# Shaping a minibinder for ADP-ribose pyrophosphatase

The starting design is a 65-residue helical minibinder that rests its first helix, and part of its third, against a loop-rich surface of ADP-ribose pyrophosphatase.

Target: MTNYKSPALTVDAIIEEKESILMIRRKSDTFNGYFALPGGFVEYGESAEEAVRREVLEELNLHIEPLHILGVYSESDRDPRGHVVSTIFICTFKGTPMAGDDAQSYEWLLLNDIEKNKIAFDHKKILKDYKSWKVNRGTFWSTKT

Starting design: RPRNADWEEIFQLYQAVHRGARRLGREARRAFLREGMRIAETMADRDQPAFRTVYGNLQELLAAA

On helix 1, binder W7 and F11 lie against target F31 and P80, while binder Y14, Q15, H18 and R19 gather around target D77. All structures and outcomes here are computed predictions, and real binding may differ. Each variant is compared with the baseline, the best design so far, and its changes are kept only if it ranks higher.

## Q15M

What does methionine do at binder position 15? Q15M is predicted to diminish binding. Glutamine hydrogen-bonds to the backbone of target D77, which methionine's side chain cannot do. That may be the cost, though the variant cannot be placed reliably.

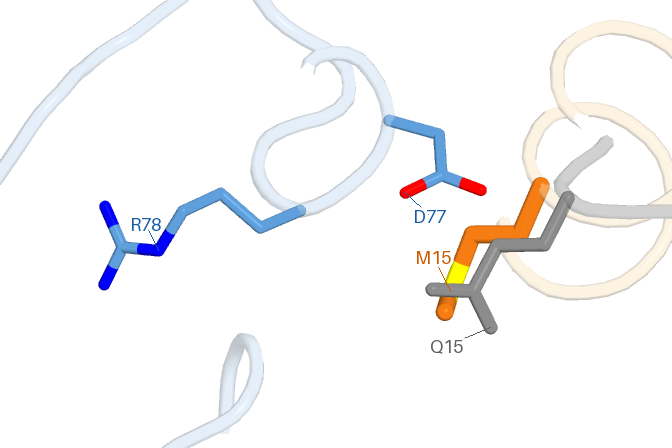
Q15M beside target D77 and R78, with the old side chain gray, the new one orange and target residues blue. Here and below, any dashes link polar atoms that lie close in one sampled model; the discussion ignores those that don't recur across predictions.

## T53I

How does isoleucine fare on helix 3? T53I ranks higher and joins the baseline. Threonine touches target P80; the larger isoleucine also reaches target D29, and binder W7 gains a hydrogen bond to that residue's backbone. Fuller packing between the target loops probably helps.

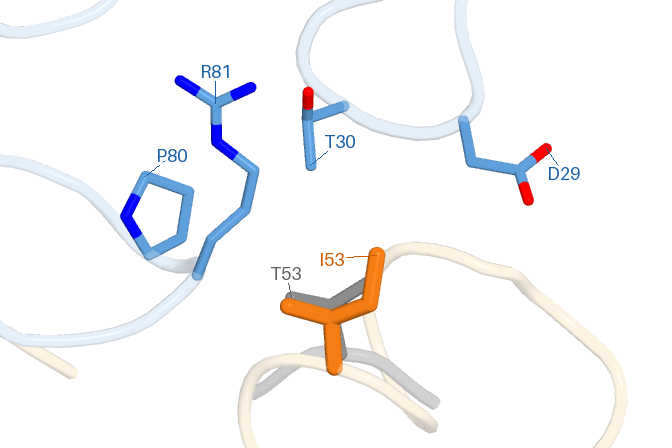
T53I with target D29, T30, P80 and R81.

## F11E, R19E, P49V and R52E

What follows from three glutamates and a valine? The modelled interaction gets much weaker, with no dependable placement. Binder F11 had nestled among target F31, P80 and F121, binder R19 had paired with target D77, and binder P49 and R52 lay by target D29. Lost aromatic packing and charge repulsion are both plausible causes.

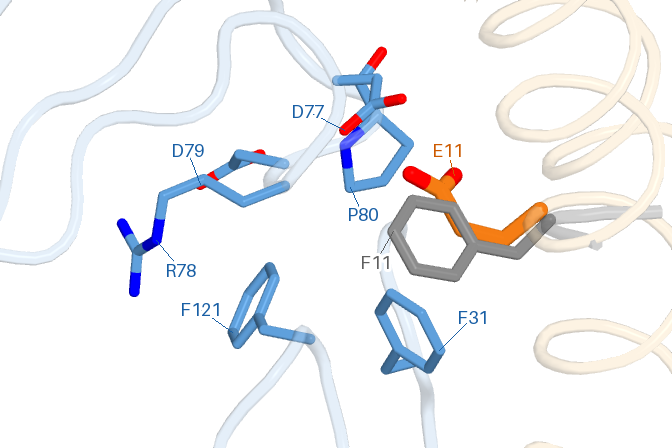
F11E, overlaid on the earlier pose, with target F31, P80 and F121.

## I53A and N57Q

How do alanine and glutamine compare on helix 3? The pair ranks far lower, and its position is uncertain. Alanine lacks the reach of I53 toward target D29 and P80, while the longer glutamine may disrupt N57's hydrogen bond to the target P80 backbone.

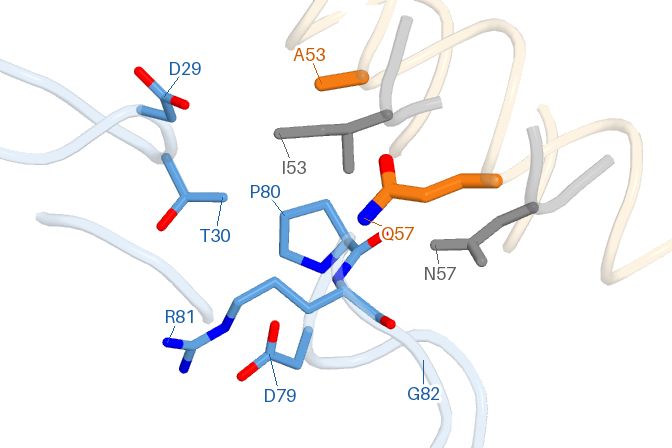
I53A and N57Q, overlaid on the earlier pose, near target D29, P80 and G82.

## Q12E and N57R

What if two amides become charged? Together they are predicted to improve binding, and both are kept. Binder position 12 has no lasting contact before or after. R57 trades the backbone hydrogen bond for glancing contacts along target P80 to H83. Binder H18 gains a hydrogen bond to target D77, while binder F11 loses target F121. Neither change can be credited alone.

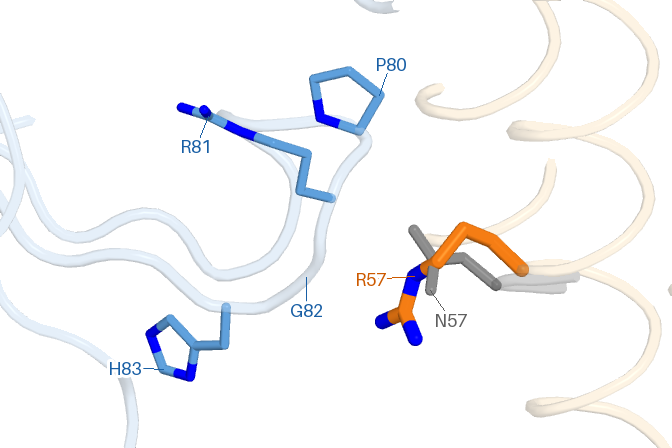
N57R alongside target P80, R81, G82 and H83.

## E8N and R57E

Does it matter if position 8 loses an acid and 57 gains one? These changes are expected to hurt. N8 preserves the packing and backbone hydrogen bond with target Y34, but E57 no longer grazes target H83, and binder H18 shifts its hydrogen bond from target D77 to S76. These small shifts offer no clear explanation.

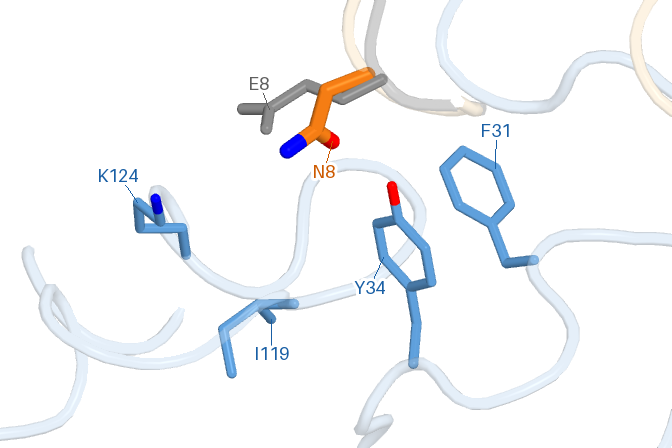
E8N near target F31, Y34 and K124.

## Y14W and I53R

What comes of larger side chains at 14 and 53? Predicted binding falls sharply, and no trustworthy arrangement emerges. Tryptophan may crowd target D77, which Y14 touched, while arginine puts a long, charged chain where I53 fitted against target D29 and P80.

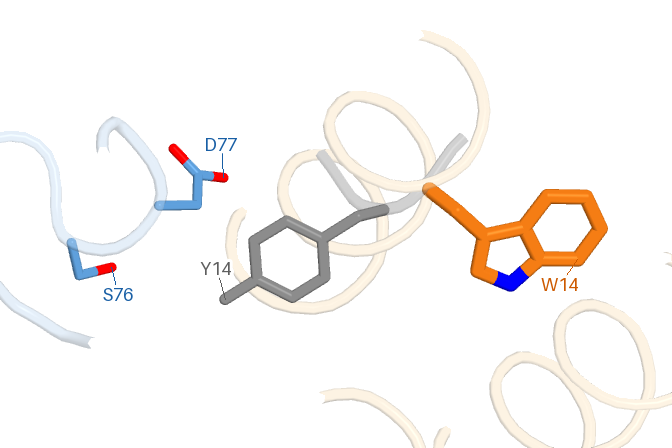
Y14W, overlaid on the earlier pose, by target S76 and D77.

## Q15R

How does arginine do at position 15? This variant ranks lower. R15 forms a salt bridge with target D77 but loses glutamine's hydrogen bond to that residue's backbone. The charge pair apparently does not repay the loss.

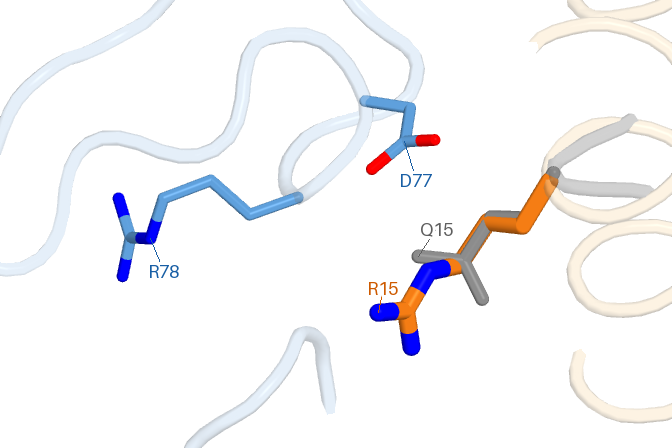
Q15R next to target D77 and R78.

## F11I

What happens when isoleucine replaces the ring at 11? F11I is predicted to impair binding. I11 retains target F31 and P80 but lets go of R78 and D79, and binder W7 and H18 lose their hydrogen bonds to the target. Despite added packing by binder Y14 and I53, the flat ring seems to fit better.

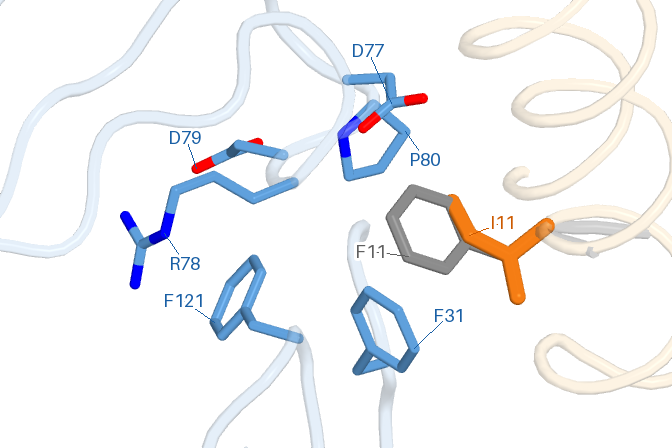
F11I among target F31, R78, D79 and P80.

## Q15R and H18V

And arginine at 15 with valine at 18? The combination is predicted to boost binding and becomes the baseline. R15 now keeps the backbone hydrogen bond to target D77 and forms salt bridges with target E75 and D77. V18 gives up histidine's hydrogen bond but still touches D77. Binder R19 also reaches target E75, and binder F11 and Y14 add packing.

Since Q15R alone ranks lower, H18V makes the difference here, perhaps by leaving arginine room to settle.

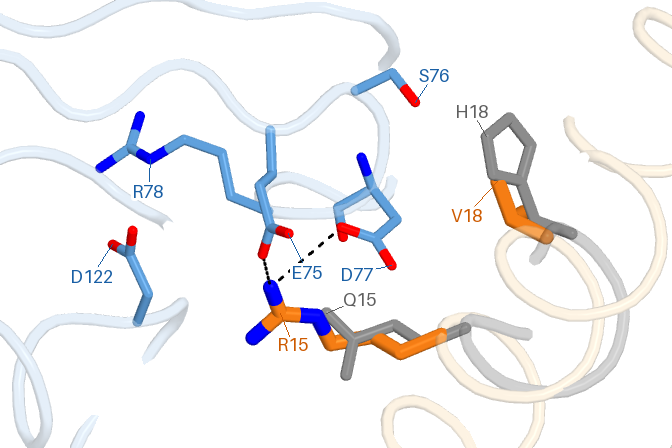
Q15R and H18V with target E75, S76 and D77.

## F11W, Y14A, R19D and I53L

How does the interface take changes on both contacting helices? This variant ranks far lower and has no convincing docked position. Y14A removes a ring from target D77 and P80, and R19D turns the partner of target E75 and D77 into a like charge. F11W and I53L reshape side chains beside target P80, so the blame cannot be assigned.

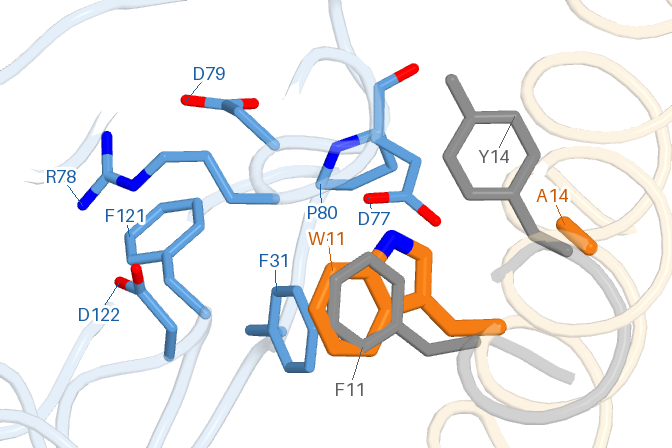
F11W and Y14A near target F31, D77, P80 and F121.

## F11W and R15Q

What about tryptophan at 11 with glutamine restored at 15? The modelled interaction becomes much weaker. W11 loses target R78 and F121 despite its size, and Q15 keeps the backbone hydrogen bond but forfeits the salt bridges to target E75 and D77. Both shape and charge may contribute.

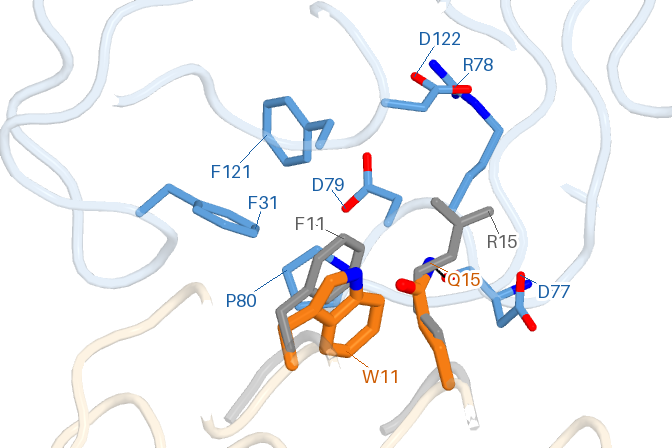
F11W and R15Q with target F31, D77, R78 and F121.

## D6Y

What does tyrosine do in the loop before helix 1? D6Y is expected to hurt greatly. Aspartate's salt bridge with target K118 disappears, and tyrosine finds no stable partner. Binder W7, F11 and R15 each shed contact too, although binder R22 gains target E75. D6 may therefore anchor this end of the helix.

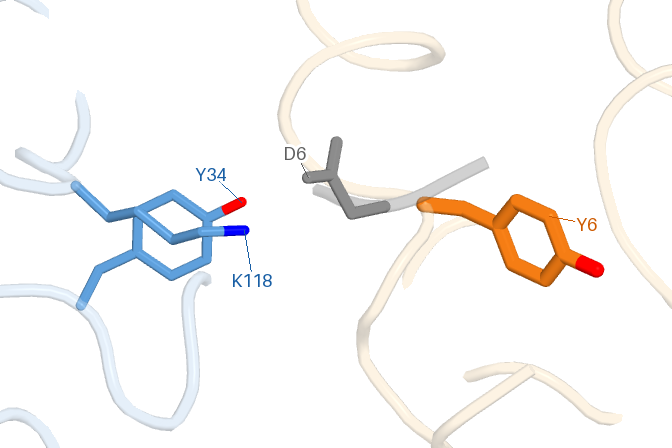
D6Y near target Y34 and K118.

## R1P, F32M, I39V and A40L

Do changes away from the interface matter? This set ranks higher and is carried forward. None of these binder positions touches the target consistently, before or after, so contacts do not explain the gain. An effect on the binder's own fold is possible.

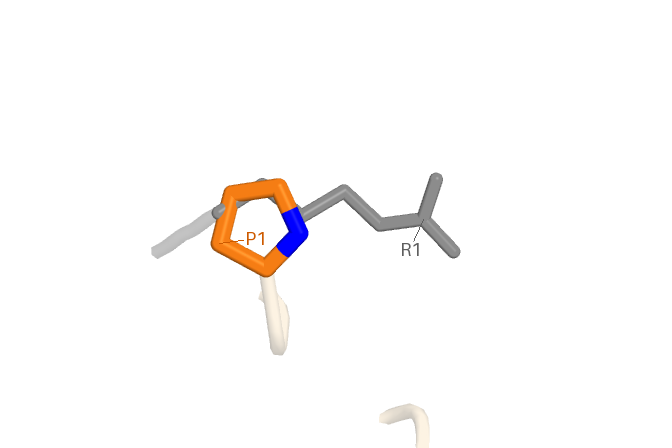
R1P, with no target residue close enough to draw.

## D6V and F11V

How does valine serve at both 6 and 11? The pair is predicted to diminish binding severely. V6 merely brushes target Y34 instead of pairing with K118, and V11 retains only target F31. Binder W7 and E8 also lose hydrogen bonds. Valine seems to lack the charge for one site and the breadth for the other.

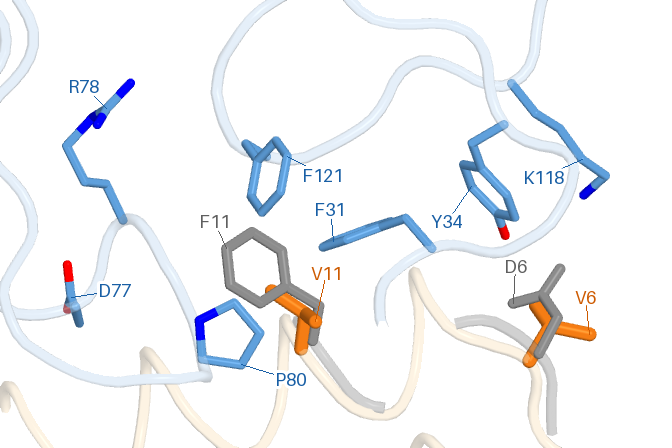
D6V and F11V with target F31, Y34, P80 and K118.

## W7Y and Y14W

Can tryptophan and tyrosine trade places? The swap ranks far lower, leaving the binding geometry unresolved. Tyrosine may be unable to match W7, which spans target T30, F31, Y34 and P80 while bonding to the D29 backbone. W14 could also fit poorly against target D77 and P80.

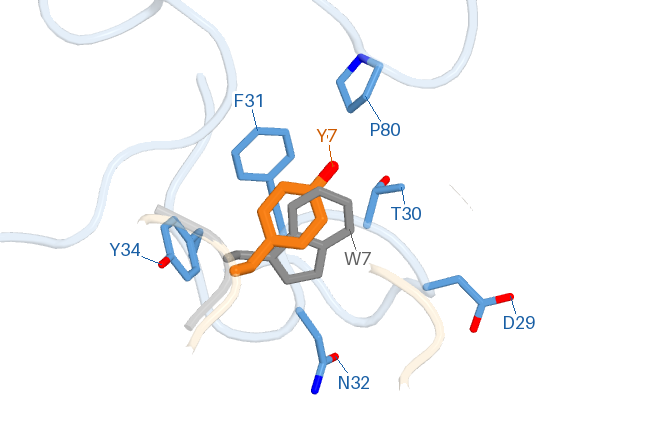
W7Y beside target D29, T30, F31, Y34 and P80.

## W7F, F11N, R15K and R52K

What results from altering two rings and turning two arginines into lysines? The changes are predicted to impair binding heavily, and the model cannot settle on a placement. F7 lacks tryptophan's side-chain hydrogen-bond donor, and N11 loses the ring that met target F31 and P80. The lysines keep their charge but may miss arginine's links to target E75, D77 and D29.

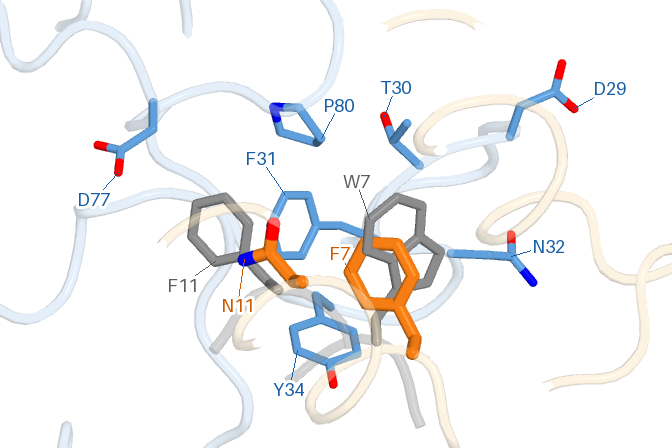
W7F and F11N near target D29, F31, Y34 and P80.

## The final design

The best design overall carries R1P, Q12E, Q15R, H18V, F32M, I39V, A40L, T53I and N57R. It ranks far higher than the start, and its interface is predicted with confidence.

Final design: PPRNADWEEIFELYRAVVRGARRLGREARRAMLREGMRVLETMADRDQPAFRIVYGRLQELLAAA

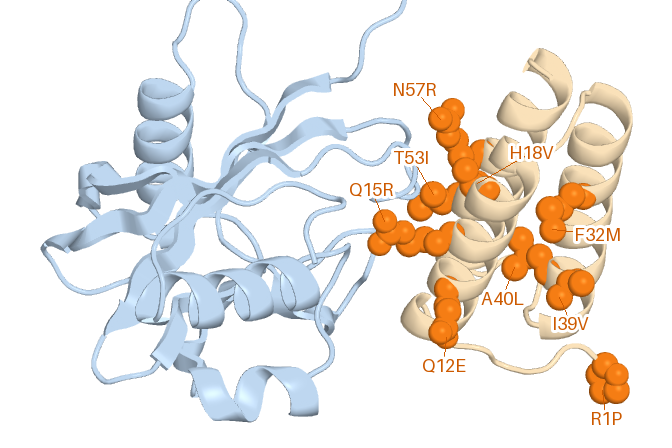
The final complex, with the target pale blue, the binder pale orange and side chains that differ from the start as orange spheres.

## What this target wants

The predictions favor a hydrophobic center around target F31 and P80, supplied by binder W7, F11 and I53, with Y14 alongside. Single changes support phenylalanine over isoleucine at 11 and isoleucine over threonine at 53. The case for W7 and Y14 rests on their contacts and on combined changes.

Around that center, they favor complementary charges: binder D6 for target K118, and binder R15, R19 and R22 for the acidic patch at target E75 and D77. Position 15 does best when it also hydrogen-bonds to the D77 backbone, which arginine manages with the smaller valine at 18. Binder E8 and R52 add salt bridges to target K124 and D29, respectively.

The predictions argue against removing the acid at 6 or making 15 nonpolar. Less directly, they discourage acids facing the target's acidic loops, shrinking or enlarging the aromatic side chains, and a tiny or charged residue at 53.